# Reshaping a nanobody's loops against acylphosphatase

A tryptophan on a helix, beside an arginine and a glycine-rich loop, marks this binding site on acylphosphatase (acyP) from Lacticaseibacillus paracasei.

Target sequence: MVKLAKQIVVRGRVQGVGFRWATKMIADNLDISGTIENRSDGSVFIQAAGEPLNLAKFVAKVKAGPNPYANVSTYEEQPLEDVPNFRGFQVTG

Starting nanobody: QVQLVESGGGVVQPGRSLRLSCAASGFTFSSYDMGWYRQAPGKQRELVASISDSGGYTEYADSVKGRFTISRDNSKNTMYLQMNSLKPEDTAVYYCARDLFYSEPGYSDYWGQGTQVTVSS

Here is the predicted structure of the unmutated complex.
């Protein structure tokens, strides 16, 4: 089973609008593991790992906004070379 | 288990104020974004205001910006909505909610019974 991992930073209307919990629901449905947290600068930081097709679907849903109140104005990602052993997808902060 | 109890609604004249409260129990309140929704007769439920878990970030529907203020006190497991300059179009049942996932069926499963706000002459 091949897994890819990414770290992602999103900005926009992404805090205080249920972004993290909506994103967790999407991740759980796509069997994506990782973490998501609010940062003090207003951004949301995500680590996500999964099978390549499902990870691509996850990324697309995050970019589009995981619920109607979220608005992603910038999206940045970097690959994670070592895939951490995440246990499910967790809201950490 | 999860309980959300709204209070503070009533009948008021236009231009007056009300403060709604939402008492939460059965979960770690400080870990969740929260929101106030309202539903007028014959209308769909709409998000009025939302607030991040820490209280540092808030959002408002355009129709209430400048008039309503959402806040929370995590030490009391309570969220508030201060509603100033009330208008007849604010007449609705107001609900507090956890998880703000309402765009998917079943994702907005945690809200209270609602409190009626009626603004009339």
């Amino acid at each position: 089973m091949v897994k890819l991992a990414k770290q992602i930073v999103v900005r926009g209307r992404v805090q205080g609008v249920g972004f993290r919990w909506a994103t967790k629901m999407i991740a759980d449905n796509l069997d994506i593991s990782g973490t998501i947290e609010n940062r003090s600068d207003g951004s949301v930081f995500i680590q996500a790992a999964g099978e390549p097709l499902n990870l691509a679907k996850f990324v697309a849903k995050v970019k589009a906004g995981p619920n109607p109140y979220a608005n992603v104005s910038t999206y940045e990602e970097q690959p994670l070379e070592d895939v951490p052993n995440f246990r499910g997808f967790q809201v950490t902060g | 288990q999860v309980q959300l109890v709204e209070s503070g609604g009533g009948v008021v004249q236009p231009g007056r104020s009300l403060r709604l409260s939402c008492a939460a129990s059965g979960f770690t309140f400080s870990s969740y974004d929260m929101g106030w929704y309202r539903q007028a007769p014959g209308k769909q439920r709409e998000l009025v205001a939302s607030i991040s878990d820490s209280g540092g970030y808030t959002e408002y529907a355009d129709s209430v910006k400048g008039r309503f203020t959402i806040s929370r006190d995590n030490s009391k497991n309570t969220m508030y909505l201060q509603m100033n300059s009330l208008k007849p179009e604010d007449t609705a049942v107001y609900y507090c909610a956890r998880d703000l996932f309402y765009s998917e069926p079943g994702y907005s499963d945690y809200w209270g019974q609602g409190t009626q706000v009626t603004v009339s002459s």

All structures, and all verdicts on whether binding rises, falls or holds, are computed rather than measured. Numbering runs sequentially along each chain, with no antibody scheme.

At the start, the binder's Asp33 and Asp53 form salt bridges with target Arg20, while its Tyr32 and Phe101 lie against target Trp21. Each trial mutates the incumbent, the best binder so far, and mutations carry forward only if the variant displaces it.

## Trial 1: D53Q and F101Y

D53Q removes a CDR2 charge paired with target Arg20, and F101Y adds a hydroxyl to the CDR3 ring against target Trp21 and Ala22. The pair is predicted to impair binding. No reliable pose emerges, so the lost charge is only a suspect.

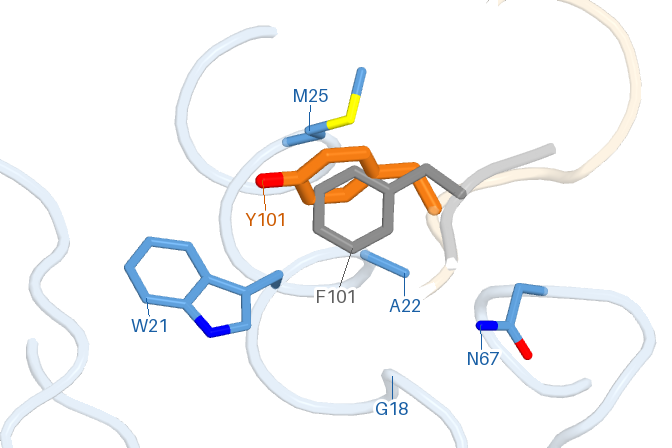
F101Y near target Trp21 and Ala22, with the old side chain gray, the new one orange and target residues blue. These views use one predicted model apiece and draw its polar contacts as dashes; some don't hold up in repeat predictions, and the text doesn't count them.

## Trial 2: E59N and R98A

Glu59 in CDR2 rests on target Arg13 and Val17, whereas Arg98 in CDR3 has no steady partner. E59N with R98A is predicted to improve binding, and both are kept. Asn59 retains only Arg13, while binder Asp33 gains a hydrogen bond to the target's Gly16 backbone. The benefit may be indirect and cannot be assigned to either mutation.

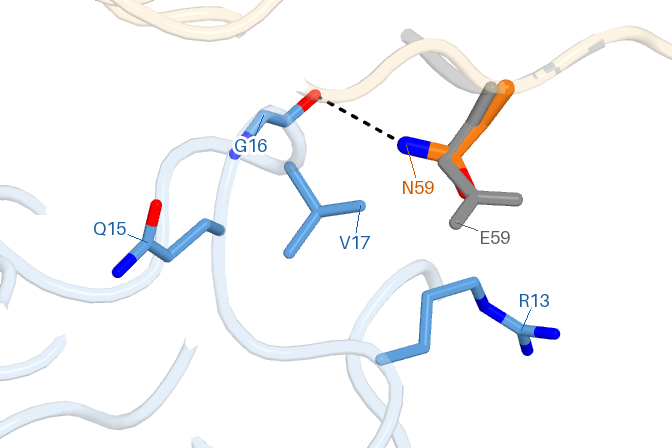
E59N beside target Arg13 and Val17.

## Trial 3: A98K and E104L

In CDR3, A98K restores a positive charge at a position without steady contact, and E104L replaces a glutamate touching target Met25. Predicted binding improves, giving a new incumbent. Neither new side chain settles on the target, although framework Tyr37 gains a hydrogen bond to target Tyr69. The contacts leave the reason unclear.

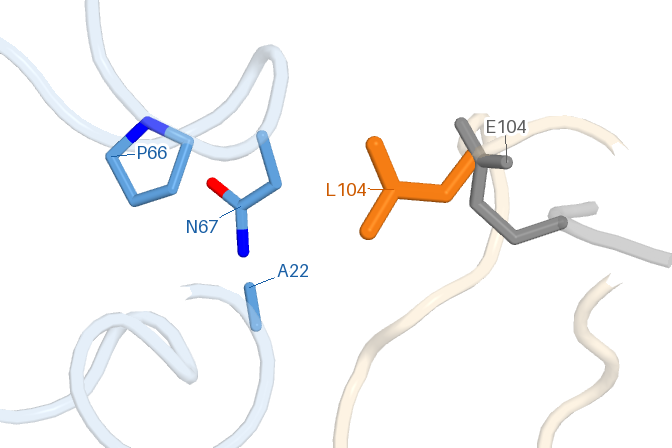
E104L near target Ala22 and Asn67, with the old binder overlaid on the new pose.

## Trial 4: F101H and Y102W

F101H alters the ring covering target Trp21, Ala22 and Met25, and Y102W enlarges one grazing target Tyr69. Binding is predicted to stay about level, so the incumbent remains. Trp102 meets target Asn67 and Pro68, while His101 trades helix packing for a backbone hydrogen bond to Tyr69. Gain and loss may cancel.

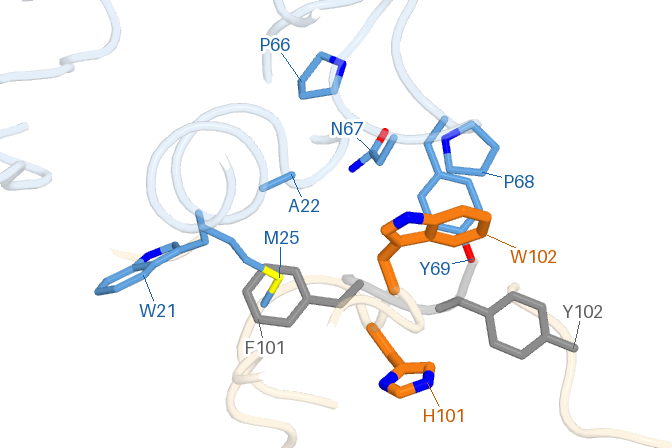
Y102W and F101H among target Trp21, Asn67, Pro68 and Tyr69.

## Trial 5: D33W and F101M

Asp33 in CDR1 pairs with target Arg20 and hydrogen-bonds to the target backbone at Val17 and Gly18, while binder Phe101 covers the helix. D33W with F101M is predicted to impair binding severely, leaving no dependable pose. A bulky, neutral indole probably cannot replace a carboxylate tucked against that loop, though F101M may contribute.

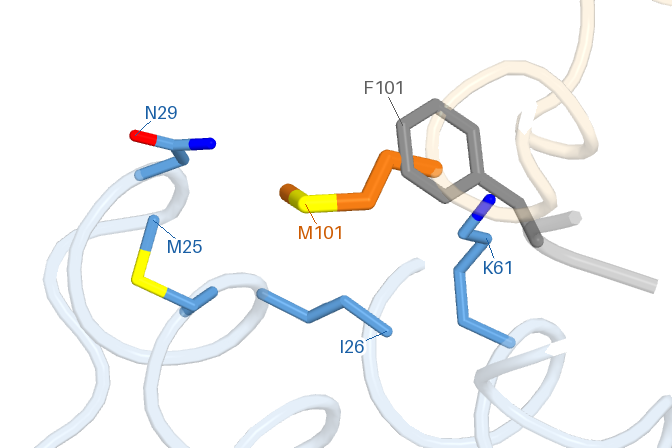
F101M near target Met25 and Ile26, with the old binder overlaid on the new pose.

## Trial 6: S31T, S52T and L104E

S31T alters a CDR1 residue whose backbone bonds to target Trp21, S52T a CDR2 residue brushing target Gly16, and L104E one with no steady partner. Together they are predicted to impair binding. Thr31 keeps its bond, Thr52 meets target Gln15 and Gly16, and Glu104 stays free. Packing elsewhere on target Arg13, Gly42 and Tyr69 disappears, perhaps outweighing the gains.

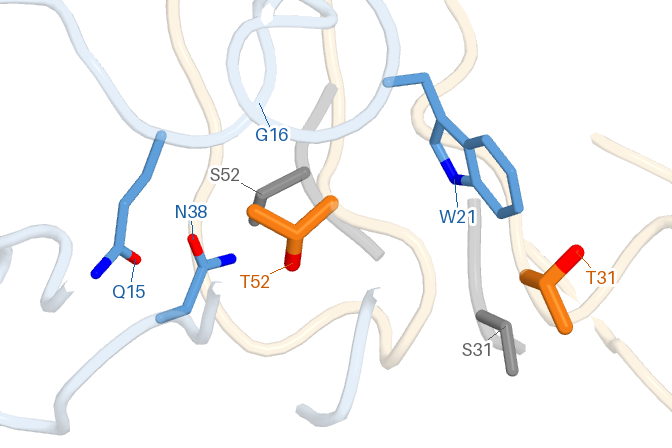
S52T and S31T with target Gln15, Gly16 and Trp21.

## Trial 7: Y102W and L104E

Binder Tyr102 only skims target Tyr69, and Leu104 has no lasting contact. Combining Y102W and L104E is predicted to improve binding, and both carry forward. Trp102 spans target Ala22, Met25, Asn67 and Pro68, and Glu104 reaches Met25. The indole plausibly bridges helix and loop, but each mutation has appeared before without an overall gain, so context seems to matter.

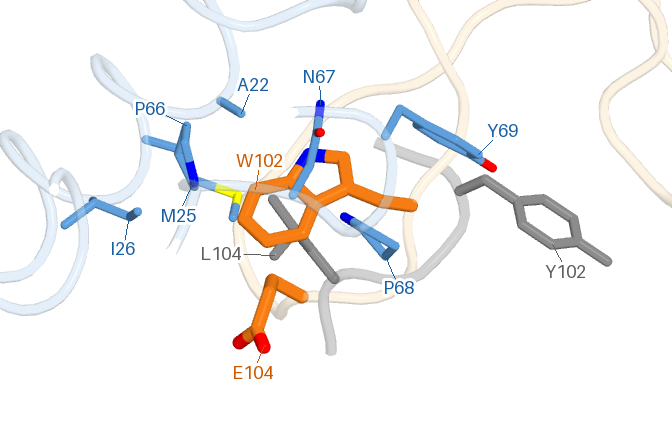
Y102W and L104E near target Ala22, Met25 and Pro68.

## Trial 8: D33T and W102D

D33T removes the carboxylate holding target Arg20 and the glycine-rich loop, while W102D replaces the bridging indole with an acid. Predicted binding falls sharply, and no pose is trustworthy. Losing either the salt bridge or the nonpolar packing could be responsible.

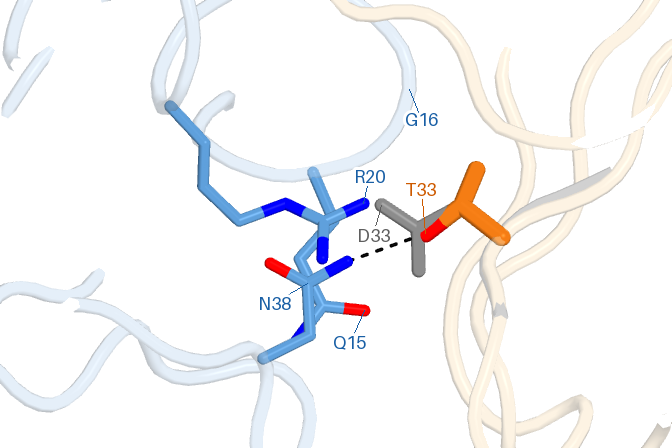
D33T near target Gly16 and Arg20, with the old binder overlaid on the new pose.

## Trial 9: Y32W and N59W

Y32W enlarges the CDR1 ring on target Trp21, and N59W the side chain on target Arg13. This is predicted to impair binding greatly. Both contacts survive, and Trp59 adds target Val17 and Tyr69, but binder Asp33 and Tyr37 lose their respective hydrogen bonds to those residues. Added bulk may displace useful polar contacts.

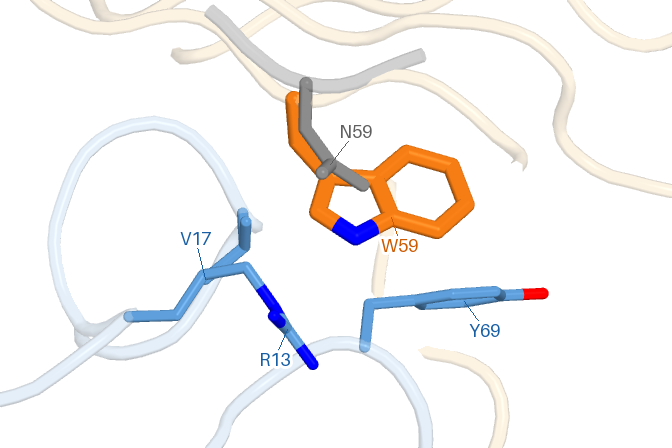
N59W with target Arg13, Val17 and Tyr69.

## Trial 10: L100F, F101T and W102Y

In CDR3, Leu100 lies on target Val17 and Tyr69, the Phe101 backbone bonds to Tyr69, and Trp102 bridges helix and loop. L100F, F101T and W102Y together are predicted to impair binding heavily. Phe100 adds target contacts and Thr101 touches target Trp21, but Tyr102 misses the helix. Binder Tyr32 and Asp99 both leave Trp21, a possible cause.

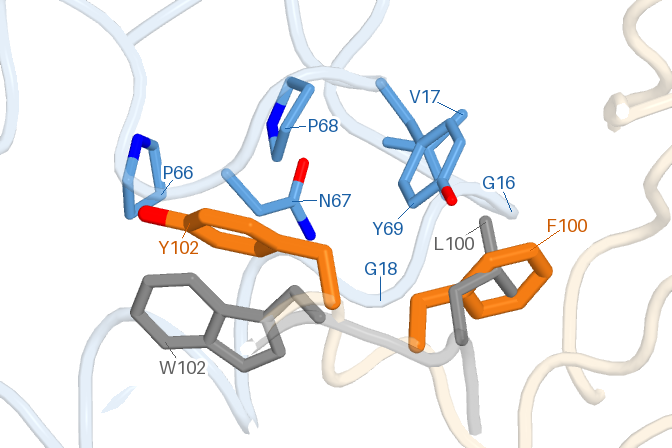
L100F and W102Y around target Val17, Asn67 and Pro68.

## Trial 11: S31R and W102P

S31R lengthens a residue grazing target Arg20 and Trp21, and W102P removes the indole between target Met25 and Pro68. Binding is predicted to improve slightly, enough to replace the incumbent. Arg31 hydrogen-bonds to the target's Val91 backbone, while Pro102 keeps only Pro68. The new bond or a stiffer loop may offset the lost packing.

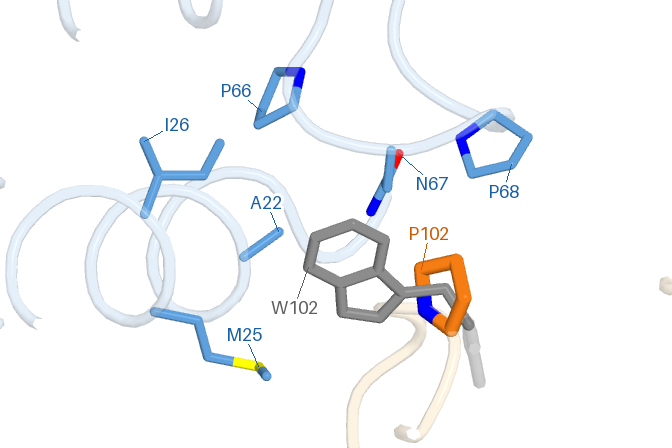
W102P near target Met25 and Pro68.

## Trial 12: S103Y

Ser103 in CDR3 has no stable target contact. S103Y is predicted to impair binding. The tyrosine hydrogen-bonds to the target backbone at Pro66 and Asn67, yet binder Tyr37 loses target Tyr69, and binder Asp33 its packing on target Gly18. The local gain seems to cost more elsewhere.

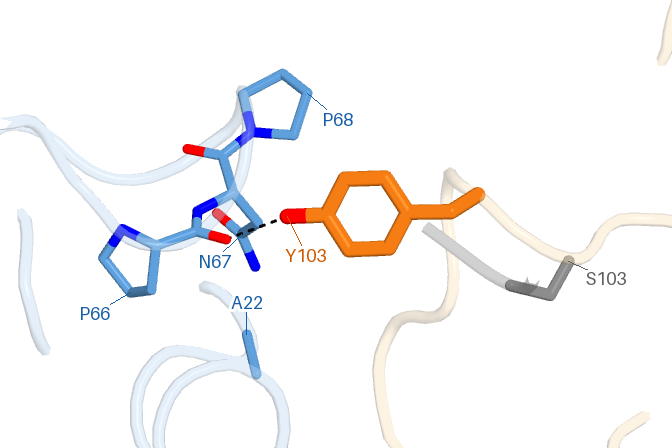
S103Y beside target Pro66, Asn67 and Pro68.

## Trial 13: K98R, P102T and S103P

Of the CDR3 residues changed by K98R, P102T and S103P, only Pro102 steadily touches the target, at Pro68. The set is predicted to impair binding. Thr102 moves to target Ala22 and Pro103 takes over Pro68. Binder Tyr37 again loses target Tyr69, though trial 4 tolerates that loss, so the explanation is incomplete.

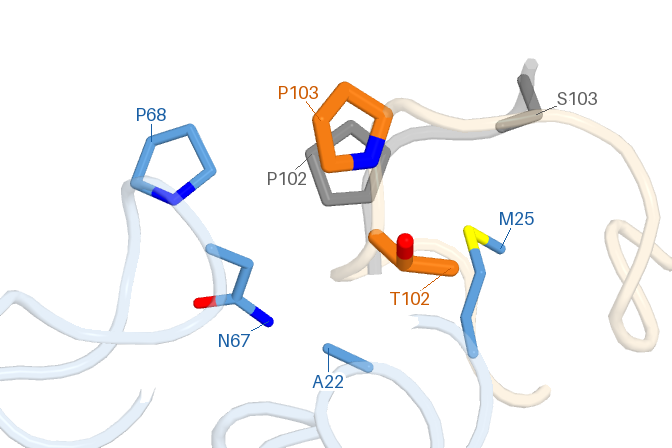
P102T and S103P near target Ala22 and Pro68.

## Trial 14: F101Y, P102T and S103P

P102T and S103P now accompany F101Y, at a ring lying on target Trp21 and Met25. Predicted binding is essentially unchanged, and the incumbent stays. Tyr101 holds the helix and bonds to the Trp21 backbone, Thr102 meets target Asn67 and Pro68, and Pro103 grazes target Tyr69. These extra contacts bring no evident advantage.

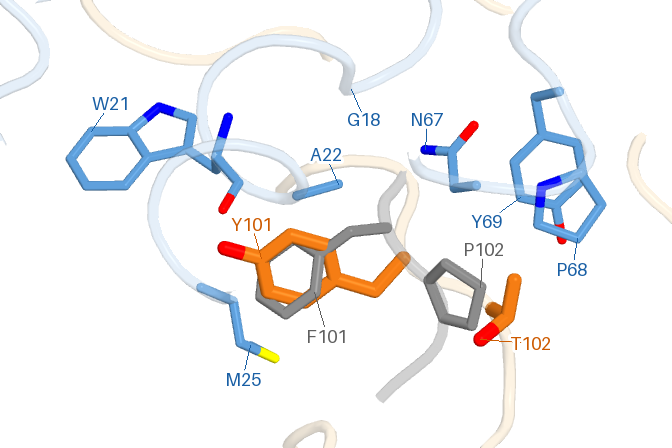
F101Y and P102T with target Trp21, Met25 and Pro68.

## Trial 15: F101Y, P102T, S103P and S108M

The same three mutations are joined by S108M, at a CDR3 position without steady target contact. This combination is predicted to improve binding, and all four are kept. Tyr101 shifts to target Pro68 and Tyr69, Thr102 to Ala22, and Pro103 to Asn67. Binder Glu104 gains target Ile26 and a hydrogen bond to Asn29.

Comparison with trial 14 isolates S108M as the difference in this background. Met108 has no steady target partner, so it probably acts through the shape of CDR3.

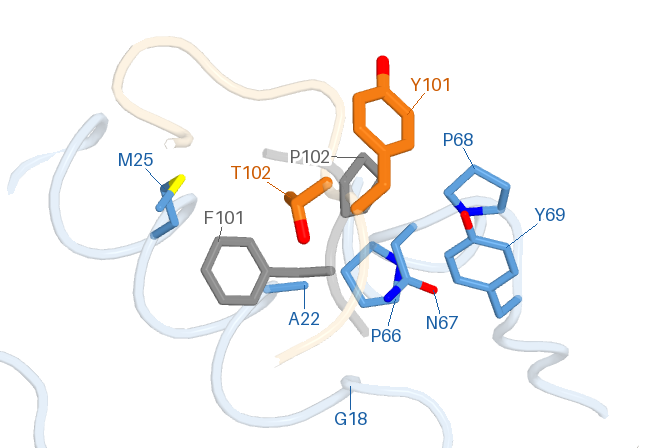
F101Y and P102T with target Ala22, Pro68 and Tyr69.

## Trial 16: N59Y

Binder Asn59 touches target Arg13 and Val17 and bonds to the Gln15 backbone. N59Y is predicted to leave binding much the same and is not kept. The ring preserves the packing, perhaps with enough surface to offset the lost bond.

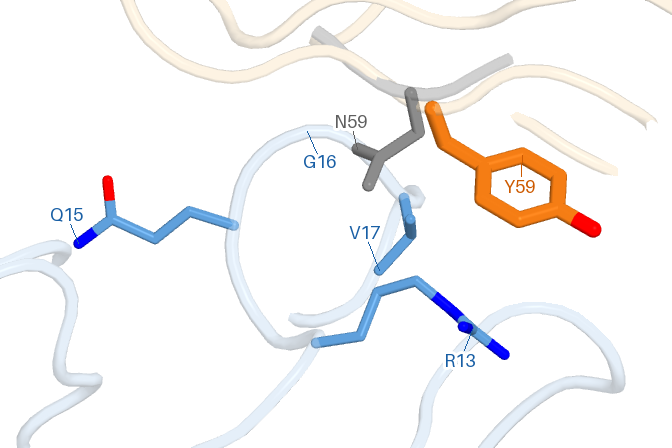
N59Y beside target Arg13, Gln15 and Val17.

## Trial 17: Y101W

Binder Tyr101 sits against target Pro68 and Tyr69. Y101W alone is predicted to impair binding drastically. Trp101 keeps both and adds target Asn67, but binder Asn59 loses target Gln15 and Val17, and Thr102 slides from target Ala22 to Met25. The larger ring may disturb how the binder sits.

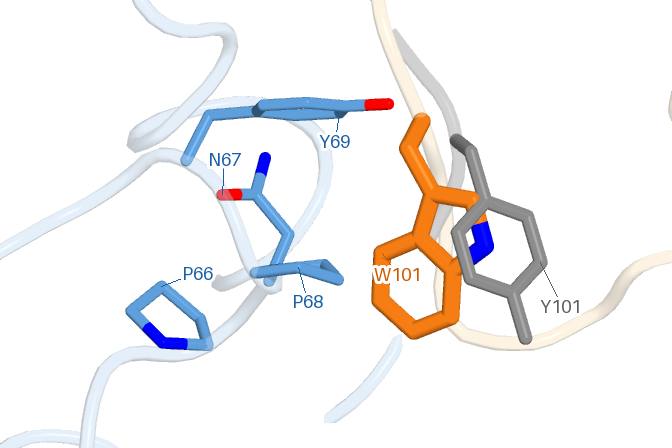
Y101W near target Asn67, Pro68 and Tyr69.

## Trial 18: Y32V and S52T

Y32V removes the ring on target Trp21, and S52T adds a methyl where serine brushes target Gly16. A large loss of binding is predicted, with no credible pose. Lost aromatic packing is a reasonable guess, but S52T also features in trial 6's decline.

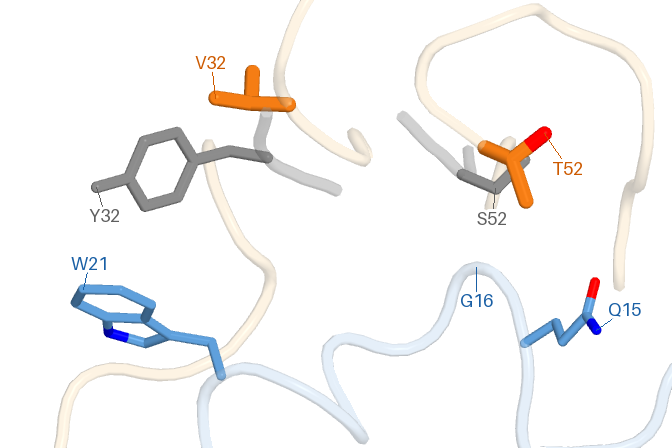
S52T and Y32V near target Gly16 and Trp21.

## The resulting design

The overall best comes from trial 15 and is predicted to bind far better than the start, with a confidently modelled interface. Its net mutations are S31R, E59N, R98K, F101Y, Y102T, S103P and S108M.

Final sequence: QVQLVESGGGVVQPGRSLRLSCAASGFTFSRYDMGWYRQAPGKQRELVASISDSGGYTNYADSVKGRFTISRDNSKNTMYLQMNSLKPEDTAVYYCAKDLYTPEPGYMDYWGQGTQVTVSS

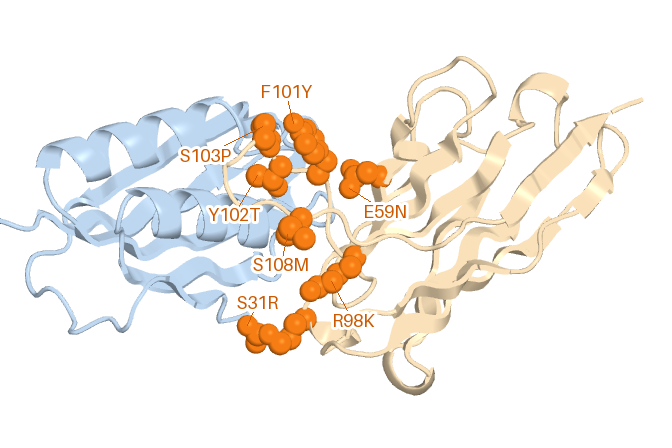
The final complex, with the target pale blue, the binder pale orange and side chains that differ from the start as orange spheres.

## What this target wants

The predictions favor aspartates at binder positions 33 and 53 facing target Arg20, with Asp33 also gripping the glycine-rich backbone, and tyrosine at 32 against target Trp21. These positions change only alongside others, so their individual importance is inferred.

They also favor surrounding target Tyr69 with binder Tyr37, Leu47, Leu100 and Tyr101, and a CDR3 shape that brings Glu104 to target Asn29 and into a salt bridge with Lys61, apparently helped by Met108. Binder position 59 accepts asparagine or tyrosine, while 102 can be large or small depending on its neighbors.

The clearest things to avoid, in the backgrounds tried, are tryptophan at 101 and tyrosine at 103, whose new contacts come with losses elsewhere. Combinations that replace Tyr32 or either aspartate, or put threonine at 52, are also predicted to impair binding.